# Reading a nanobody interface on a Peptostreptococcus monooxygenase

The starting design was a 119-residue nanobody (VHH) that sat against a mostly helical face of its target, an antibiotic biosynthesis monooxygenase from Peptostreptococcus. All structures and binding outcomes here came from computation, and none was measured.

Target sequence: MLTVFVRVKVKPNFEDDYVAAAKALVKSSRKELENITYDFCRIDGSDHEYCFVERWESYSSLEKHQASQHYIDAKAVFEELVEDIQTTIGEMI

Starting nanobody: EVQLVESGGGLVQPGGSLTLSCAASGSSSDIFRLAWYRQAPGKKRELVAGIFTKGNTLYMDSVKGRFTISRDNAKNSVYLQMNSLRAEDTAVYYCAAMLVEDDSIYRYWGQGTLVTVSS

Predicted complex (target, then binder):
Amino acid sequence: MLTVFVRVKVKPNFEDDYVAAAKALVKSSRKELENITYDFCRIDGSDHEYCFVERWESYSSLEKHQASQHYIDAKAVFEELVEDIQTTIGEMI
Amino acid sequence: EVQLVESGGGLVQPGGSLTLSCAASGSSSDIFRLAWYRQAPGKKRELVAGIFTKGNTLYMDSVKGRFTISRDNAKNSVYLQMNSLRAEDTAVYYCAAMLVEDDSIYRYWGQGTLVTVSS
């Protein structure tokens, strides 16, 4: 079981556009059979920072997610709207 | 399904101006983003400019101050005003539309229009 934490800083004035695309990604990702959870959050105390907290059954599950059309489509949008992105992956202990 | 019809490509001299137009049809909802991409021979397709539903715009660095993207929401049309054209602006220009629905992001492409900047 993997936990994936993604922290994102969004370009000023593009927050609503980012959130719309992120919500679509959340809903499609939750339909993947090997997705355990897929949560999207605004970082408390910030107007421009967001995170994803994801849980996947395995590294193979995460690979399938990153190869999916819904991930590829969302990533193309995010690359236009994001100033900074940091990804951390951990195994559950 | 969204259909995109581009126009306005052609041959222009360095320093000249050209306006690209793209009409979108077949959408029952607002188009999230309209954009222009370009692809020169042997190069990767790259985003030139984008305009979102609220009118927010993005430009690649090399076109800032020379190109202006705009949209007419009543016509579902997007325009690219290209001024101070340079030889490196020579490419096939593609109109692209993006829709964000409840659980999906859809991208649609036009067939492209050639812009040649040459003396």

Numbering is sequential along each chain, with no antibody scheme applied. The nanobody's CDR2 covered target N13, F14, D16 and D17, while binder R33, Y37, L47 and L58 gathered around target E80. In CDR3, I105 lay among target A21, A24, D73, A74 and V77, and D102, D103 and R107 formed salt bridges with target K27, K31 and D73, respectively. Each design was built on, and compared with, the best one so far, called the parent. All substitutions were in the nanobody.

## The CDR3 tip and the CDR2 edge

The D103G/S104E variant showed essentially unchanged predicted binding, and the parent stayed. Binder D103 had rested against target K27 and K31, pairing its charge with the latter. Glycine gave that up for a backbone hydrogen bond to target S28, which E104 only grazed. Binder D102 also let go of target K27, so new contacts may have offset the lost ones.

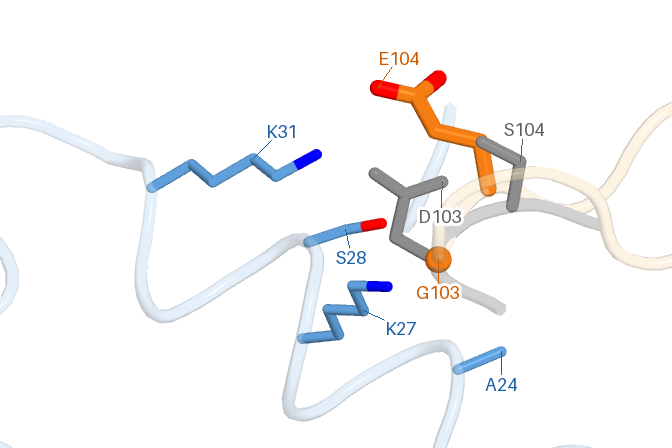
D103G and S104E near target A24, K27, S28 and K31, with old side chains in gray, new ones in orange and target residues in blue. Here and below, any dashes link polar atoms that lie close in one sampled model; the description keeps to bonds found in a majority of the models.

The N56Y/L58H variant should, the model indicated, bind less tightly than the parent. N56 had hydrogen-bonded to target D17 and the backbone of N13, and L58 had packed against target F14 and E80. The variant could not be placed reliably, so its contacts were unknown. The rings may have fitted this edge poorly, but neither could be blamed alone.

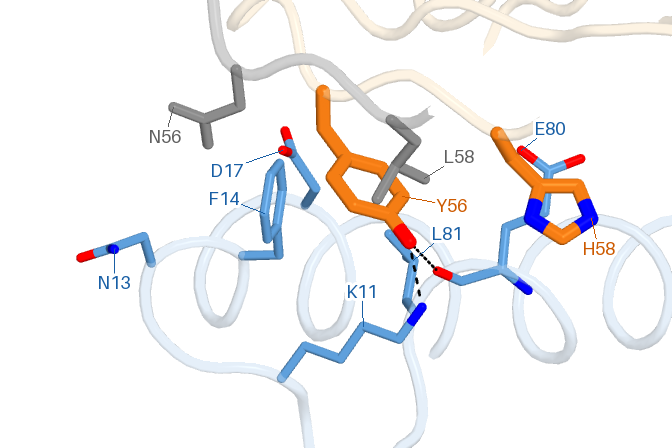
N56Y and L58H with target N13, F14, D17 and E80.

S104E alone was a drop, predicted to bind worse. The serine had only brushed target A24, and the variant had no dependable pose, so the contacts did not explain the loss.

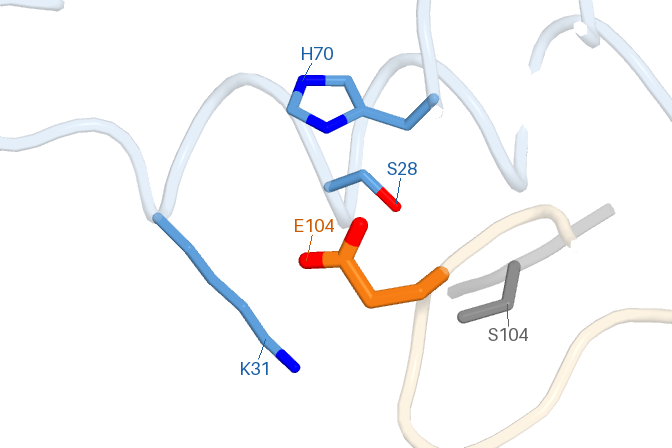
S104E with target S28, K31 and H70.

The V100I/I105L variant showed about the same computed binding and was not kept. I100 packed against target A20 as valine had, while L105 held target A21, A24 and A74 but lost D73 and V77. The loop's polar contacts also shifted: binder D102 released target K27, D103 switched its salt bridge from target K31 to K27, and S104 gained a hydrogen bond to target S28.

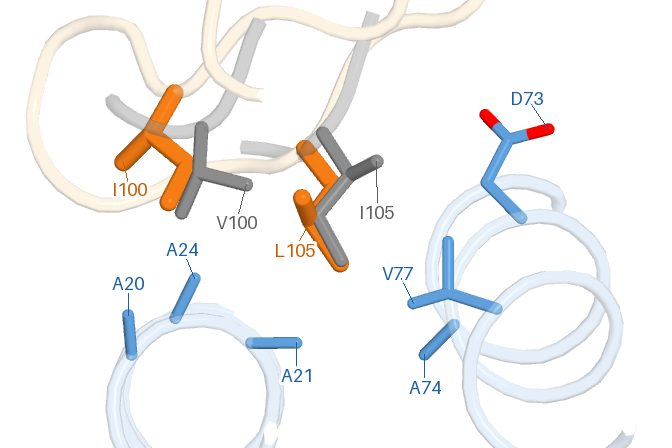
I105L and V100I with target A20, A21, A24, D73, A74 and V77.

D103G alone was expected to bind less tightly than the parent. It removed the carboxylate that had paired with target K31, which plausibly mattered in this parent, but the model found no trustworthy placement to support that reading.

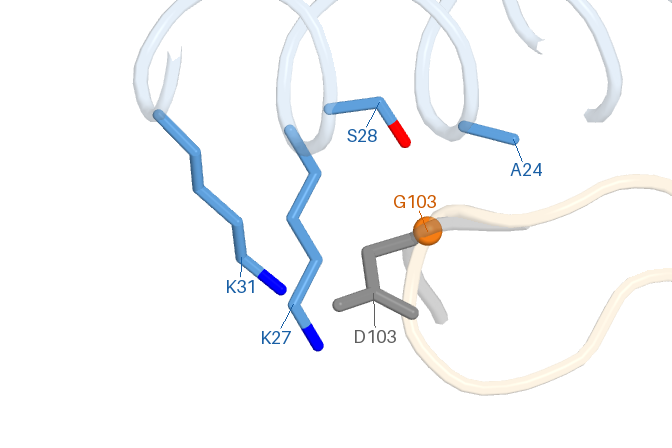
D103G with target A24, K27, S28 and K31.

## Along the helix bearing target D73 and E80

The Y106H/R107L variant was a keeper, predicted to bind better, and became the parent. Position 106 made no lasting target contact before or after. R107 lost its salt bridge with target D73, and leucine formed nothing steady in its place. The contacts did not account for the gain, and neither substitution was isolated. Exposed salt bridges often contribute little, because both charges are already well solvated, and this one appeared dispensable.

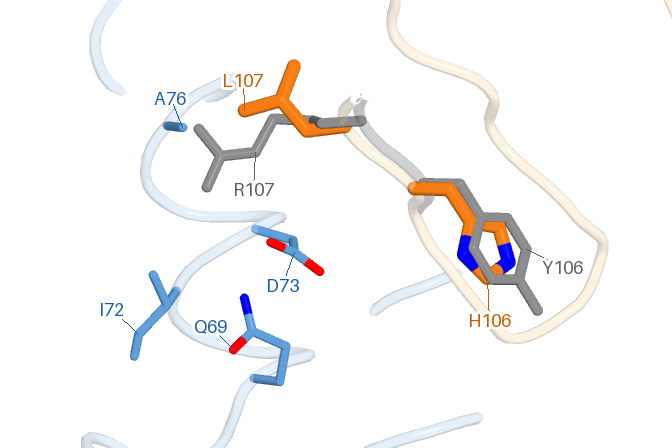
R107L and Y106H with target Q69, I72, D73 and A76.

The F52Y/M98V variant showed improved predicted binding, and both substitutions were carried forward. Tyrosine preserved the ring's packing against target F14, D17 and L81 and added packing and a hydrogen bond with target E80. V98 still touched target V77. Elsewhere, binder Y37 lost its hydrogen bond to E80, while L107 now lay against target D73 and hydrogen-bonded to it through the backbone. A ring tipped with a hydroxyl seemed well suited to a greasy patch bordered by a carboxylate, although V98 may have shared the credit.

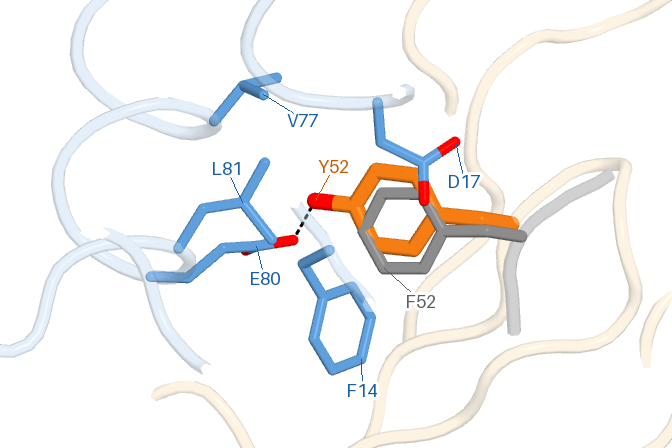
F52Y with target F14, D17, V77, E80 and L81.

## The rims, from target K31 to F14 and D73

On this parent, D103G/S104E was expected to bind far less tightly. G103 merely skimmed target A24, K27 and S28, and E104 took over the salt bridge with target K31. Binder L107 also lost its backbone hydrogen bond to target D73. Moving the acid along by one residue apparently did not replace the original arrangement. The same pair had been neutral in the starting design, so its effect depended on the surrounding sequence.

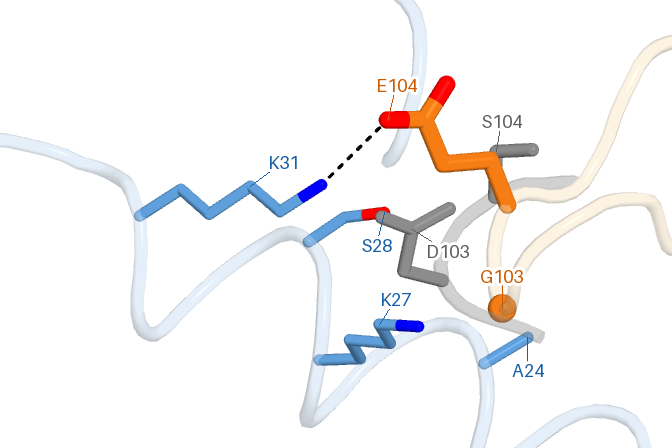
D103G and S104E with target A24, K27, S28 and K31.

The L58F/L107D variant was a clear drop, with much worse modelled binding. F58 stayed against target E80 but lost the leucine's contact with target F14, and D107 no longer held target D73. Placing one carboxylate near another probably caused repulsion, though the lost CDR2 packing could also have contributed.

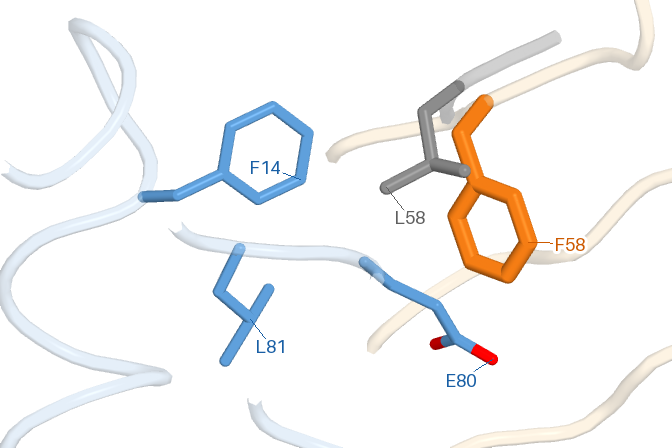
L58F with target F14, E80 and L81.

The D103E/L107D variant showed sharply reduced predicted binding. E103 kept the salt bridge with target K31 and the packing against K27, losing only the packing against K31, and binder Y37 regained its hydrogen bond to target E80. D107 again came away from target D73. That made the aspartate the common suspect in this design and the previous one, although it was never tested alone.

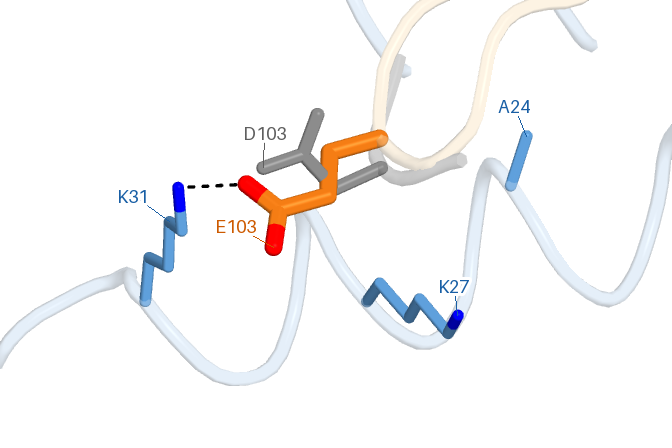
D103E with target A24, K27 and K31.

The E101P/D103G variant should, going by the prediction, bind less tightly than the parent. Proline lost the glutamate's faint touch on target A24, and glycine removed the salt bridge with target K31. New hydrogen bonds from binder N56, the D102 backbone and S104, to target D17, K27 and S28 respectively, evidently did not compensate. Proline restricts a backbone and glycine loosens it, so the loop's preferred shape may also have changed.

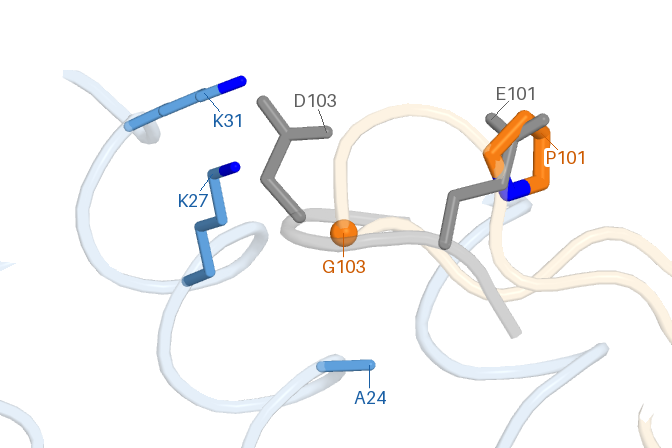
D103G and E101P with target A24, K27 and K31.

L107H was a keeper, computed to bind better, and became the new parent. Histidine still packed against target D73, but where leucine had hydrogen-bonded through its own backbone, histidine bonded to the backbone of D73. Binder Y37 also recovered its hydrogen bond to target E80. As a lone substitution, this one could be credited with the gain, perhaps because an imidazole can both pack and hydrogen-bond without bringing negative charge near an aspartate.

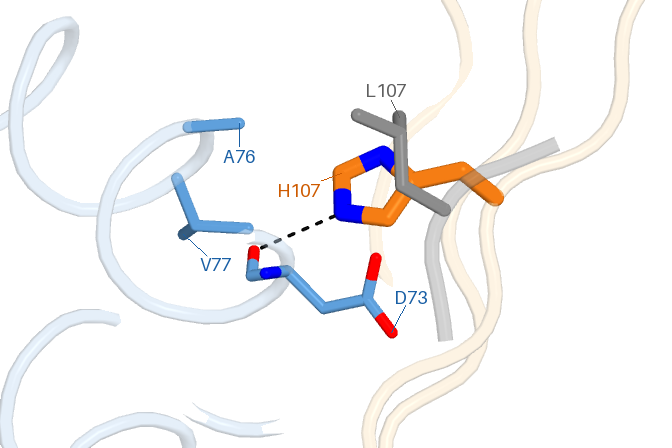
L107H with target D73, A76 and V77.

## CDR3 on the alanine patch and its borders

On the H107 parent, D103G showed roughly unchanged predicted binding and was not adopted. The packing and salt bridge with target K31 disappeared, leaving only glancing contacts with target A24, K27 and S28. Since the same substitution had hurt the starting design, the aspartate's value seemed to vary with the parent, for reasons the contacts did not reveal.

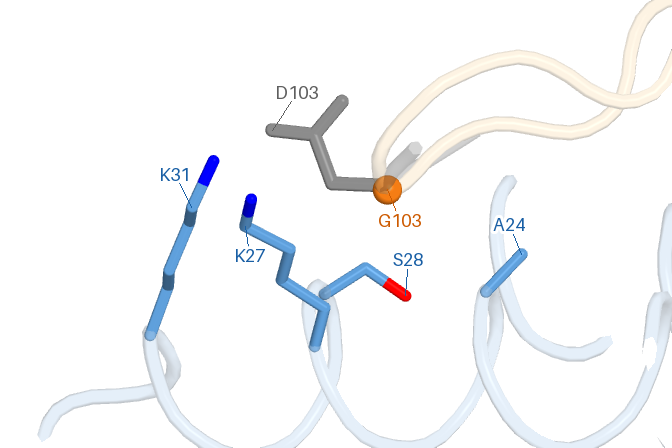
D103G with target A24, K27, S28 and K31.

The I105L variant was expected to bind far less tightly than the parent. Leucine kept target A21, D73 and A74 but lost A24. Binder D102 came off target K27, which paired with D103 instead, and binder F32 gained packing against target A20 and A21. Alanines make a shallow surface that can be sensitive to side-chain shape, and moving the branch point may have reseated the loop. I105L had been tolerated alongside V100I in the starting design, so the size of the penalty appeared to depend on context.

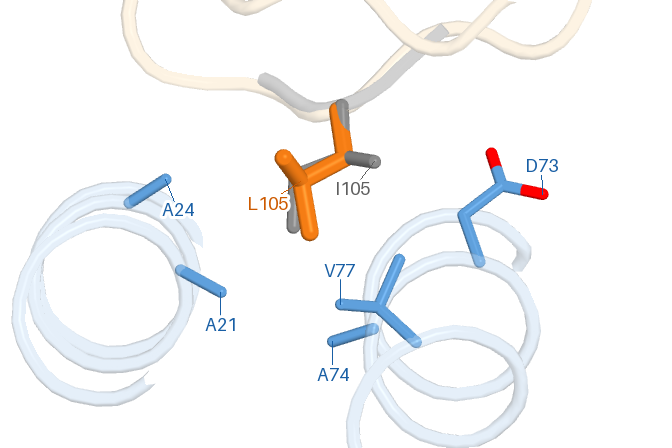
I105L with target A21, A24, D73, A74 and V77.

The S104E/I105L variant was a drop, predicted to bind much worse. E104 gained a salt bridge with target K31, but L105 again lost target A24, binder D102 again released target K27, and binder R33 stopped packing against target E80. The added charge pair did not rescue the leucine.

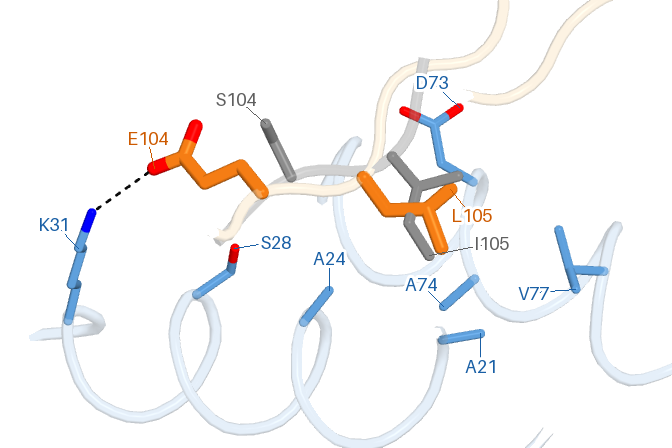
I105L and S104E with target A21, A24, K31, D73 and A74.

The T57L/S104E variant showed reduced binding in the model. Position 57 only grazed target F14 with either side chain, and E104 brushed target A24 and S28 without forming a salt bridge. The cost may have been indirect, since target K27 again traded binder D102 for D103 and binder R33 lost its packing against target E80.

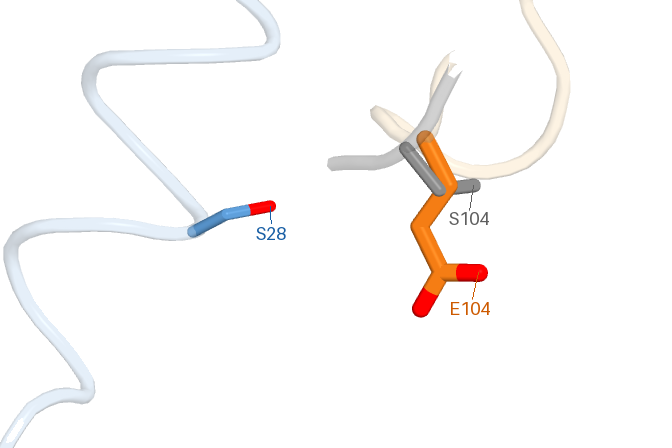
S104E beside target S28.

The H107I variant should, as computed, bind far less tightly than the parent. Isoleucine still lay against target D73 but had no side-chain group able to hydrogen-bond to its backbone. Together with L107H, this suggested that packing alone was not the best use of the position, though isoleucine's branched shape may have added to the penalty.

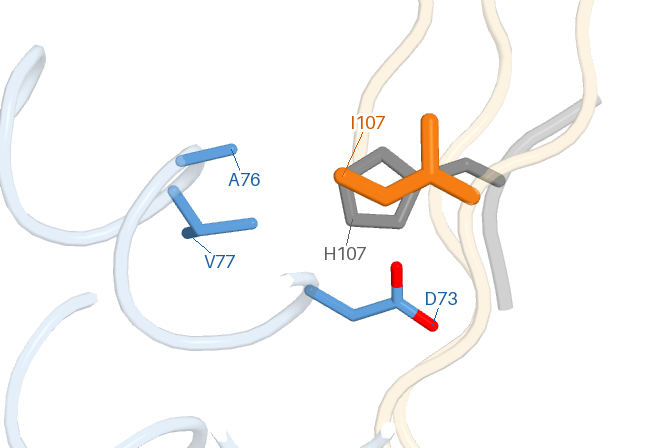
H107I with target D73, A76 and V77.

V100I/D103G brought no real gain or loss in predicted binding, so the parent stayed. The larger I100 packed against target A20 and A21, which valine had hardly reached, and G103 exchanged the salt bridge with target K31 for a backbone hydrogen bond to target S28. Because D103G alone had been neutral on this parent, the extra packing seemed to add little.

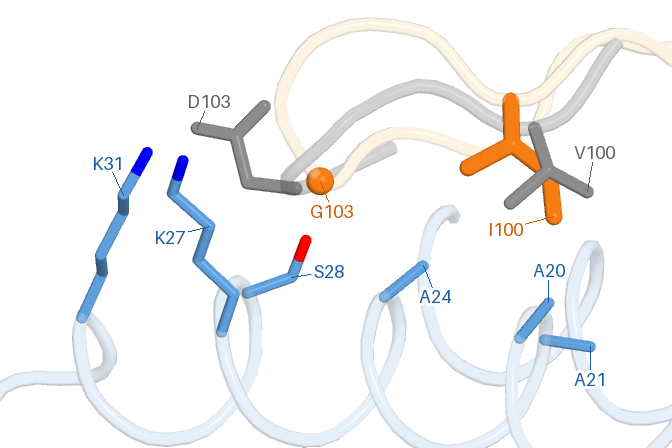
D103G and V100I with target A20, A21, S28 and K31.

The D103L/I105V variant showed greatly reduced predicted binding. L103 lay against target K27 and K31 but could not form a salt bridge. V105, one carbon smaller than isoleucine, kept target D73 and lost A21, A24 and A74. This parent had tolerated losing the charge at 103, so the uncovered alanine patch was the likelier cause, although a cost from leucine's bulk could not be excluded.

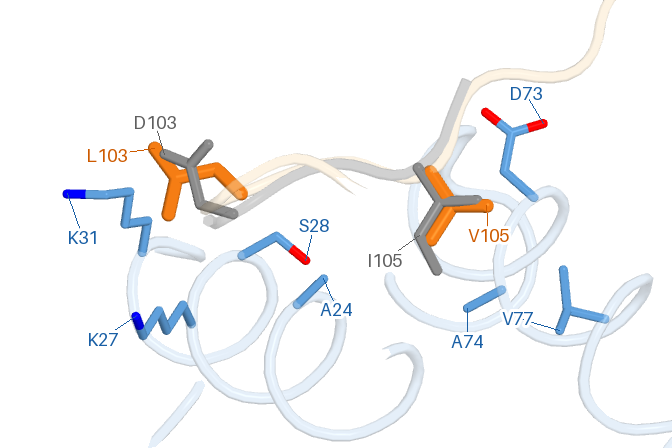
I105V and D103L with target A24, K27, K31, D73 and A74.

## The interface as a whole

The best design overall was the one produced by L107H. It carried F52Y, M98V, Y106H and R107H relative to the start, had a confidently modelled interface, and was predicted to bind far better than the starting nanobody.

Final nanobody: EVQLVESGGGLVQPGGSLTLSCAASGSSSDIFRLAWYRQAPGKKRELVAGIYTKGNTLYMDSVKGRFTISRDNAKNSVYLQMNSLRAEDTAVYYCAAVLVEDDSIHHYWGQGTLVTVSS

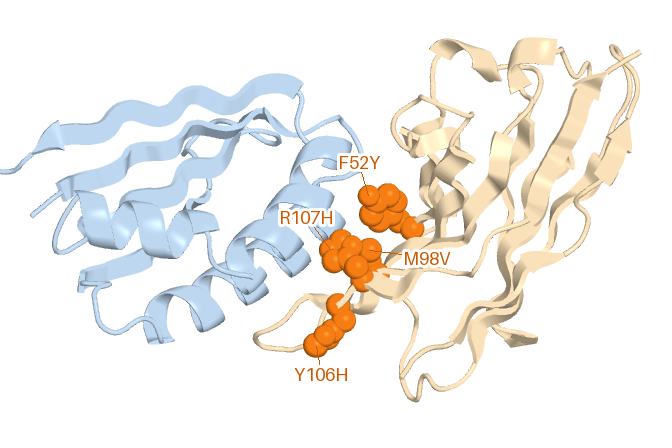
The final complex, with the target in pale blue, the nanobody in pale orange and the side chains that differ from the start as orange spheres.

The predictions favored a binder that covered this target's hydrophobic patches and offered polar partners to the charges around them. Over target F14 and L81, that meant an aromatic ring at binder 52, with tyrosine reaching target E80 in a gain shared with valine at 98. Binder R33, Y37, L47 and L58 completed the setting around E80, while K54 and N56 held target D16 and N13. In CDR3, the predictions favored isoleucine at 105 on the alanine patch and histidine at 107, where it could both pack and hydrogen-bond at target D73. Acids at binder 102 and 103 matched target K27 and K31, although D103 was dispensable in the final design.

The predictions argued against leucine or valine at 105, isoleucine at 107 and glutamate at 104, none of which appeared in an improved design. Aspartate at 107, proline at 101 and rings at 56 or 58 also looked best avoided, though that evidence came only from paired substitutions.